# Side-chain swaps in a minibinder for a Hyphomicrobiales surface antigen domain

The target is a surface antigen domain-containing protein from Hyphomicrobiales; the sequence shown may be just one domain of it.

Target sequence: MTGRLTGGLVGDRSKSRAASETVSAAAAALYAAWQVDDLGRQLDDGDRRLAAEADFVALETGGAGIARDWHNPATGRHGQVTPGPAYAVNQYTCRDFVDAVVVDSRRETRRSTACRQPDGSWRPIS

The site lies mostly on the target's strands. It includes the aromatic Y87 and Y92, the nonpolar A88, V89, C94 and C115, and the polar or charged D96, T113 and R123. Loops contribute P85, N90, I125 and S126.

Starting minibinder, 66 residues: MRVRINDRDYRIYLEQTPDGTYGRLTDDDGDIVILHVFRPRARRLSPEELEEARKKFLRFVRFVLQ

Backbone model:
Amino acid sequence: MTGRLTGGLVGDRSKSRAASETVSAAAAALYAAWQVDDLGRQLDDGDRRLAAEADFVALETGGAGIARDWHNPATGRHGQVTPGPAYAVNQYTCRDFVDAVVVDSRRETRRSTACRQPDGSWRPIS
Amino acid sequence: MRVRINDRDYRIYLEQTPDGTYGRLTDDDGDIVILHVFRPRARRLSPEELEEARKKFLRFVRFVLQ
């Protein structure tokens, strides 16, 4: 069910329309990064939305080294994100983070960095 | 190293200290525009690690100056 662009904010569930149809505005850049990432291209769009929302929650509220899981019941896929310590670059708060996803019985990881925007969203530094 | 971003020239410096590797961006007037401390380890970075730090610092530079 991906023909409509709906989805949710972080936490246990989306705060916008029906969960998993779109991503929150706060996670939109994280979701866009999943869409072009080699690992993300192996995932369904629902997986990428859940992963992006988990990334946002981990970056915004997660403790360094504390993993946050996501699970897509429609596909059975799951992953986790582990944020690192926050640090400043000029006016931005930034964090490194590691995503792990199990794809085709292999655990794949990627290491990323994102910084908090003035509007409260997090954007990868690329 | 010199970089040109948004029609302005800058210089990038990467310096190792006992507390970490520092990235510094200065403009043509010599003013510091970005300063970032990579907090990895007390020991010096290998050449490969230095290259990764330089690439990451450039990503920060482009992010901040976008």
């Amino acid at each position: 069910m991906t023909g409509r662009l709906t989805g949710g904010l972080v936490g246990d569930r989306s705060k916008s329309r029906a969960a998993s149809e779109t991503v929150s505005a706060a996670a939109a850049a994280l979701y866009a990064a999943w869409q072009v990432d080699d690992l993300g291209r192996q995932l369904d769009d629902g997986d990428r939305r859940l992963a992006a929302e988990a990334d946002f929650v981990a970056l915004e509220t997660g403790g360094a080294g504390i993993a946050r899981d996501w699970h897509n019941p429609a596909t059975g896929r799951h992953g986790q994100v582990t944020p690192g310590p926050a640090y400043a670059v000029n006016q931005y708060t930034c964090r490194d983070f590691v995503d792990a996803v199990v794809v085709d019985s292999r655990r794949e990881t990627r290491r990323s960095t994102a910084c908090r925007q003035p509007d409260g969203s997090w954007r990868p530094i690329s | 190293m010199r970089v040109r971003i948004n029609d302005r020239d800058y210089r990038i410096y990467l310096e190792q200290t006992p507390d970490g590797t520092y990235g510094r961006l200065t403009d043509d007037d010599g003013d510091i525009v970005i300063l970032h401390v990579f907090r990895p380890r007390a020991r010096r970075l290998s050449p490969e690690e230095l290259e990764e730090a330089r690439k990451k610092f450039l990503r920060f530079v482009r992010f901040v100056l976008q």

The binder meets this surface with its fourth strand (including V33, I34 and H36) and its helix (K56, R59, F60, F63 and V64). All structures and outcomes here are model predictions, and none has been checked by experiment. Each design makes swaps in the binder and is compared with the parent sequence, the best one up to that point.

## Design 1

What happens when the binder's helix takes the swap F60Y?

Result: Predicted binding is much weaker, and the swap is dropped. F60 sits at the center of the interface, against the target's Y87, V89, C94, T113 and I125. With tyrosine, the binder cannot be placed reliably. The only addition is a hydroxyl, which may lack room or a hydrogen-bond partner in this largely nonpolar patch.

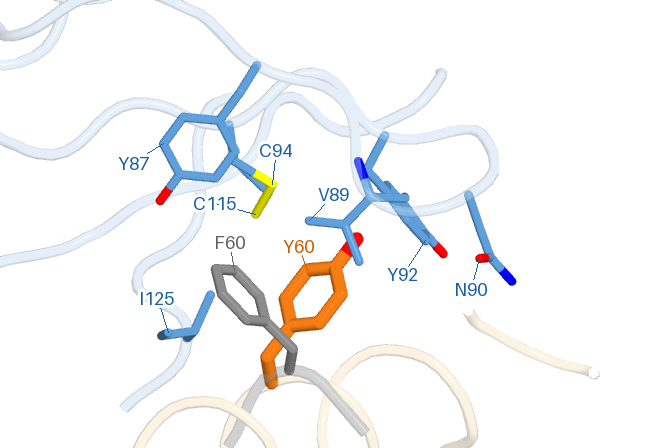
F60Y is laid onto the parent's pose, with the old side chain gray, the new one orange and target residues, including Y87, V89, C94 and I125, blue. In every panel, a dashed line is a polar contact in that particular model; only those that persist from model to model count as bonds in the text.

## Design 2

How does F60L fare at the same position?

Result: Predicted affinity increases, and F60L enters the parent sequence. Of the phenylalanine's partners, leucine keeps only the target's I125. Binder V64 gains contact with target V89, while binder K56 loses its hydrogen bond to target T113. The contacts alone do not explain the gain, though a smaller nonpolar side chain may let the helix settle more comfortably.

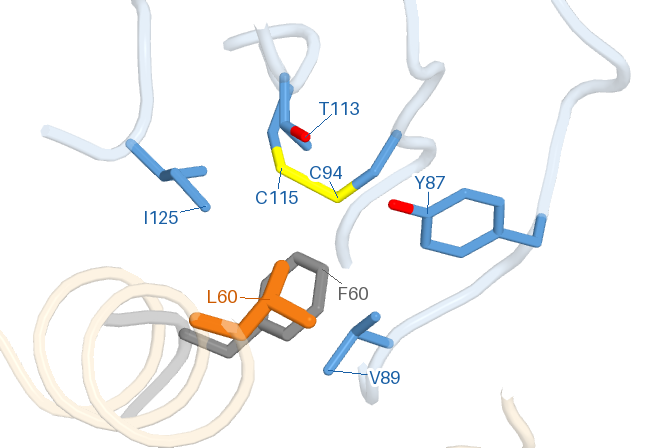
F60L is shown with target Y87, V89, C94, T113 and I125.

## Design 3

What comes of I34L/L60M, in the strand and the helix respectively?

Result: The modelled interface deteriorates, so neither swap is kept. Either residue at binder position 34 only grazes the target's V89 and N90. M60 trades the target's I125 for Y87 and V89, and binder V64 loses its contacts with target V89, N90 and Y92. The longer methionine may displace the end of the helix, but the two swaps are not tested separately.

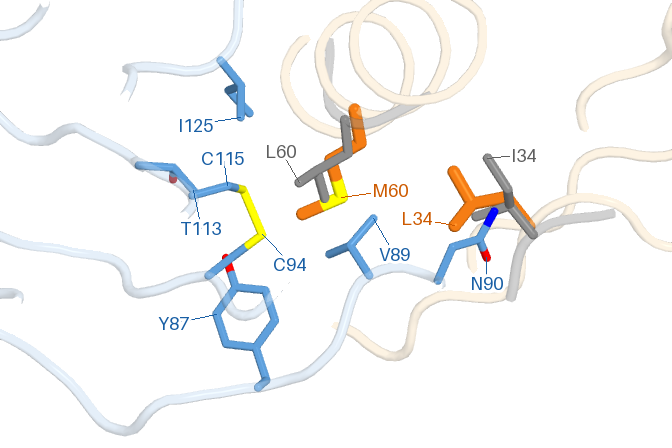
I34L/L60M is shown with target Y87, V89, N90 and I125.

## Design 4

What does I34V/R39P do to the strand and the loop after it?

Result: Predicted binding is stronger, and both swaps are carried forward. V34 brushes the target's V89 and N90 just as isoleucine does, and neither residue at binder position 39 holds a lasting contact with the target. The contacts therefore offer no explanation. Valine suits strands and proline can stiffen a loop, so either might help the binder hold its shape.

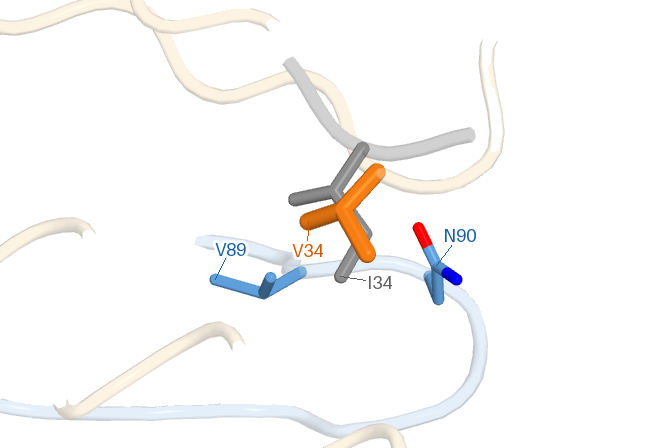
I34V is shown beside target V89 and N90.

## Design 5

How does the binder respond to V34I/R59P?

Result: Predicted affinity falls sharply, and the parent sequence stands. Binder position 34 remains at the fringe of target V89 and N90. In the helix, R59 lies against the target's I125 and S126 and hydrogen-bonds to S126, whereas P59 retains only I125. New contacts from binder H36 to target V89 and binder F63 to target Q117 do not compensate. Proline lacks the backbone NH that a helix needs, making it the likelier cause, although the swap at 34 also undoes part of the previous change.

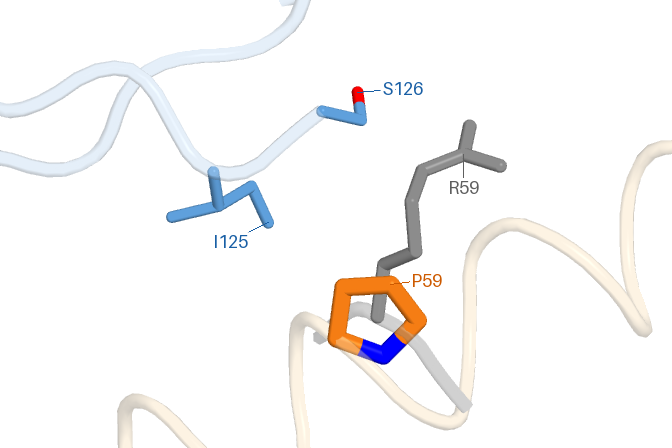
R59P is shown with target I125 and S126.

## Design 6

What follows from pairing a strand swap with a helix swap in V33A/L60Y?

Result: The modelled interface deteriorates badly, and both swaps are discarded. In the parent, V33 makes a backbone hydrogen bond to the target's N90, and L60 rests against the target's V89 and I125. The variant has no dependable bound arrangement. Tyrosine at 60 has the same effect alone in design 1, so it may be sufficient here, leaving the effect of V33A unknown.

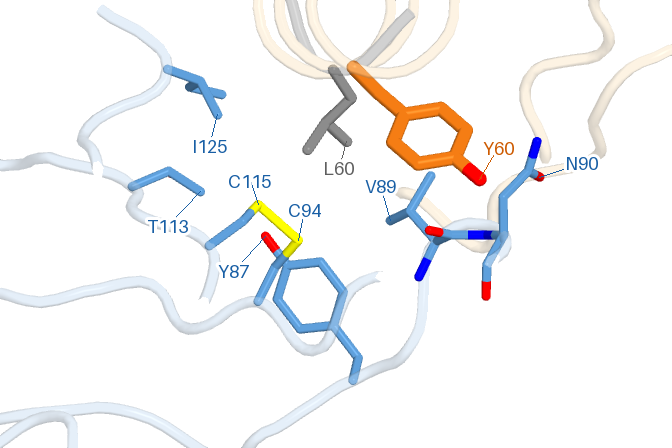
L60Y is laid onto the parent's pose among target Y87, V89, C94 and I125.

## Design 7

What is the effect of K56H in the helix?

Result: Predicted binding is weaker, and the parent keeps its lysine. K56 forms a salt bridge with the target's D96, whereas H56 simply leans against the target's T113. Histidine is shorter and mostly uncharged, and in this setting it appears to give up the charge pair without finding a polar replacement.

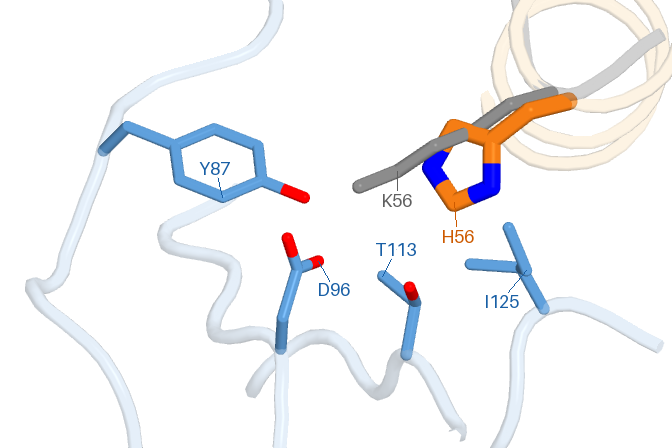
K56H is shown with target Y87, D96, T113 and I125.

## Design 8

Does D29S, in a binder loop, make a difference?

Result: Predicted affinity is essentially unchanged, and the swap is not adopted. Neither aspartate nor serine engages the target consistently, which probably explains why removing the charge matters so little.

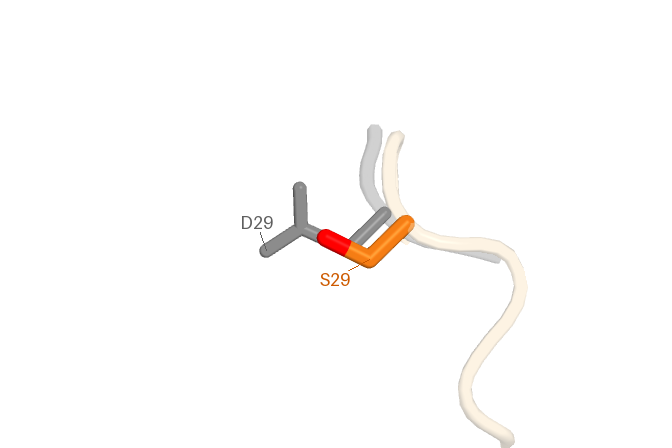
D29S is shown with no target residue near enough to draw.

## Design 9

What happens with the neighboring helix swaps R59A/L60N?

Result: Predicted binding is far weaker, and neither is retained. In the parent, R59 contacts the target's I125 and S126, and L60 covers the target's V89 and I125. The variant yields no trustworthy pose. Alanine removes the long side chain that reaches S126, while asparagine brings a polar amide to a greasy patch, and either could be responsible.

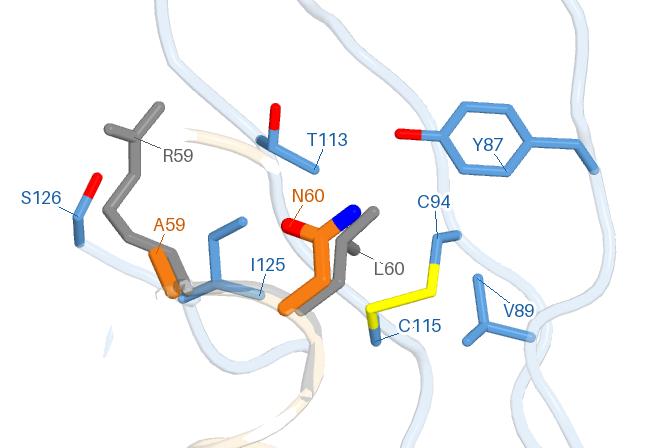
R59A/L60N is laid onto the parent's pose near target Y87, V89, I125 and S126.

## Design 10

How does F63P, near the end of the helix, turn out?

Result: Predicted affinity drops steeply, so F63 stays. Its ring lies against the target's Y92, C115, R123 and I125, and with proline the binder's position becomes uncertain. The swap removes a broad nonpolar surface and probably distorts the helix as well.

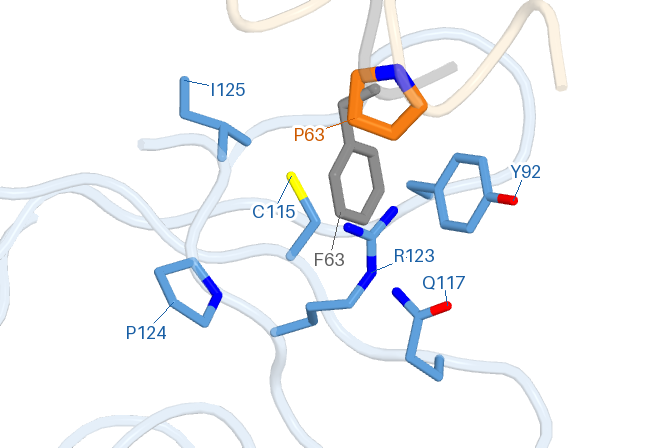
F63P is laid onto the parent's pose beside target Y92, C115, R123 and I125.

## Design 11

What do the loop and strand swaps D19N/H36Y bring?

Result: The modelled interface deteriorates markedly, and the pair is set aside. Binder position 19 makes no persistent contact with the target in either form. H36 touches the target's Y87, and Y36 reaches V89 as well, so the contacts do not account for the loss. The bulky ring may hinder the strand's approach, but an effect of D19N on the binder's fold cannot be excluded.

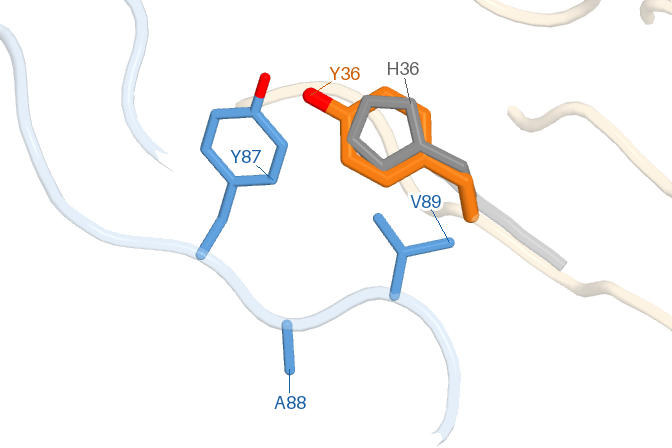
H36Y is shown with target Y87, A88 and V89.

## Design 12

What does V33I change in the strand?

Result: Predicted binding stays about the same, and the parent keeps valine. Both residues make a backbone hydrogen bond to the target's N90. That bond does not involve the binder's side chain, so a similar branched residue can plausibly serve equally well.

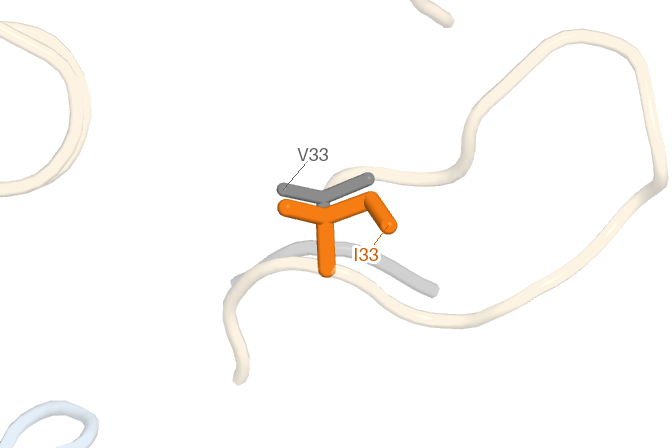
V33I is shown with no target residue close enough to be drawn.

## Design 13

What happens when strand and helix change together in H36L/K56H?

Result: Predicted affinity increases greatly, and both swaps join the parent sequence. L36 contacts the target's Y87 and V89, where H36 reaches only Y87. H56 replaces the salt bridge to target D96 with hydrogen bonds to the target's Y87, D96 and T113, and also rests against T113.

The binder's strand now pairs with the target, backbone to backbone: binder L35 with target N90, and binder V37 with target A88. In exchange, binder F63 loses target Y92, and binder V64 loses target V89 and N90.

K56H alone weakens predicted binding in design 7, so its effect may depend on its surroundings. Leucine might let the strand draw close and bring H56 within reach of its partners. H36L is never tested alone, however, so the credit belongs to the pair.

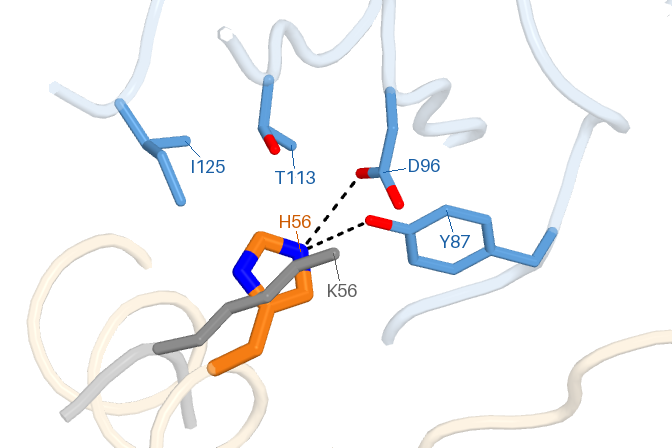
K56H is shown among target Y87, D96, T113 and I125.

## Design 14

How does the strand respond to L36K?

Result: Predicted binding is much weaker, and leucine remains. K36 still touches the target's Y87 and V89, but its neighbors let go. Binder V37 loses its backbone bond to target A88, binder F38 leaves target P85, and binder P39 leaves target Y87, although binder V64 regains target V89. A charge against this nonpolar surface seems to peel the end of the strand away.

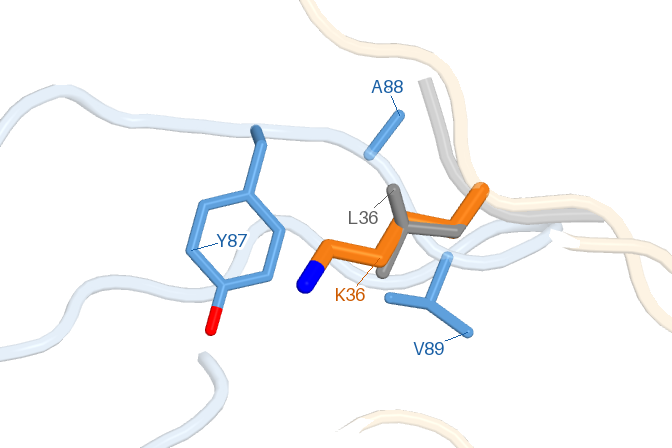
L36K is shown with target Y87, A88 and V89.

## Design 15

What comes of L35D/V64Q, in the strand and at the helix end?

Result: The modelled interface deteriorates severely, and both swaps are dropped. In the parent, L35 pairs its backbone with the target's N90, and V64 sits against the target's Y92. The variant has no convincing placement. Aspartate is poorly suited to strands and could upset the pairing, while glutamine makes a nonpolar contact polar; their shares cannot be separated.

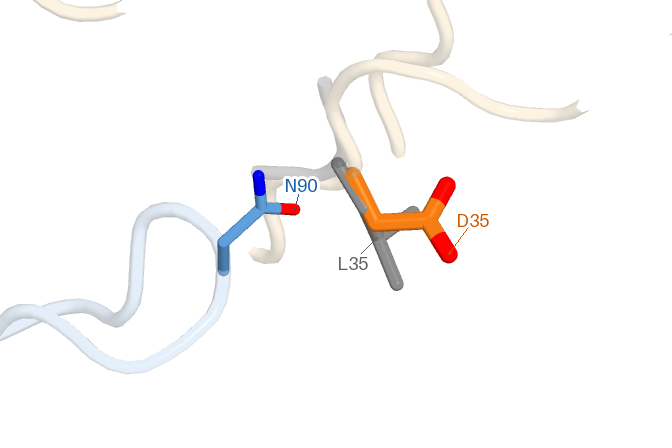
L35D is shown beside target N90.

## Design 16

What is the outcome of R59Q/F63L, one helical turn apart?

Result: Predicted affinity decreases substantially, and the parent sequence is unchanged. Q59 only skims the target's I125, which R59 contacts fully. L63 keeps the target's C115 and I125 but trades R123 for Y92, and binder L60 loses target V89. Both new side chains are smaller, so the helix may cover this patch less well, though neither can be blamed individually.

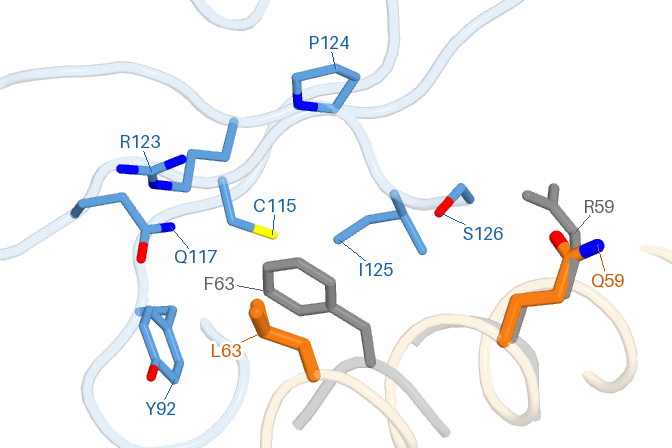
R59Q/F63L is shown with target Y92, C115, R123 and I125.

## Design 17

How does L36M fare in the strand?

Result: The modelled interface is about as good as before, and the parent retains leucine. Methionine meets the same target residues, Y87 and V89. Set beside the lysine of design 14, this suggests that nonpolar character matters more here than exact shape.

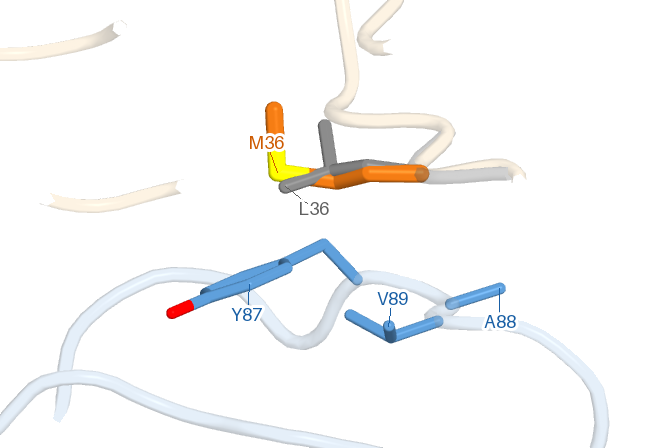
L36M is shown with target Y87, A88 and V89.

## What this target wants from a binder

The best sequence overall is design 13, which carries I34V/H36L/R39P/K56H/F60L. Its predicted binding is far stronger than that of the starting binder, and its interface is modelled with confidence.

Final sequence: MRVRINDRDYRIYLEQTPDGTYGRLTDDDGDIVVLLVFPPRARRLSPEELEEARKHFLRLVRFVLQ

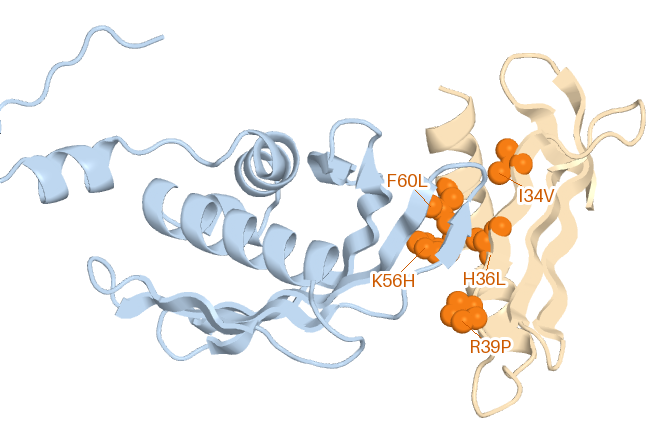
The final complex shows the target in pale blue and the binder in pale orange, with side chains that differ from the start as orange spheres.

The predictions favor a strand paired with the target's backbone, through binder L35 to target N90 and binder V37 to target A88. Binder position 33 adds a backbone bond to target N90 and accepts valine or isoleucine. Position 36 suits leucine or methionine against the target's Y87 and V89. Binder F38 extends the contact to target P85 and Y87, and binder P39 also meets Y87.

On the helix, they favor leucine at 60, against the target's Y87, V89 and I125, and phenylalanine at 63, against the target's C115, R123 and I125. Binder R59 and V64 flank these, meeting target I125 and Y92 respectively. Histidine at 56 hydrogen-bonds to the target's Y87, D96 and T113, but is favored only in the design that also brings leucine to 36.

The predictions argue against tyrosine at binder position 60, lysine at 36 and proline at 63. On the weaker evidence of paired swaps, they also disfavor proline or shorter side chains at 59, asparagine or methionine at 60, leucine at 63, tyrosine at 36, aspartate at 35 and glutamine at 64.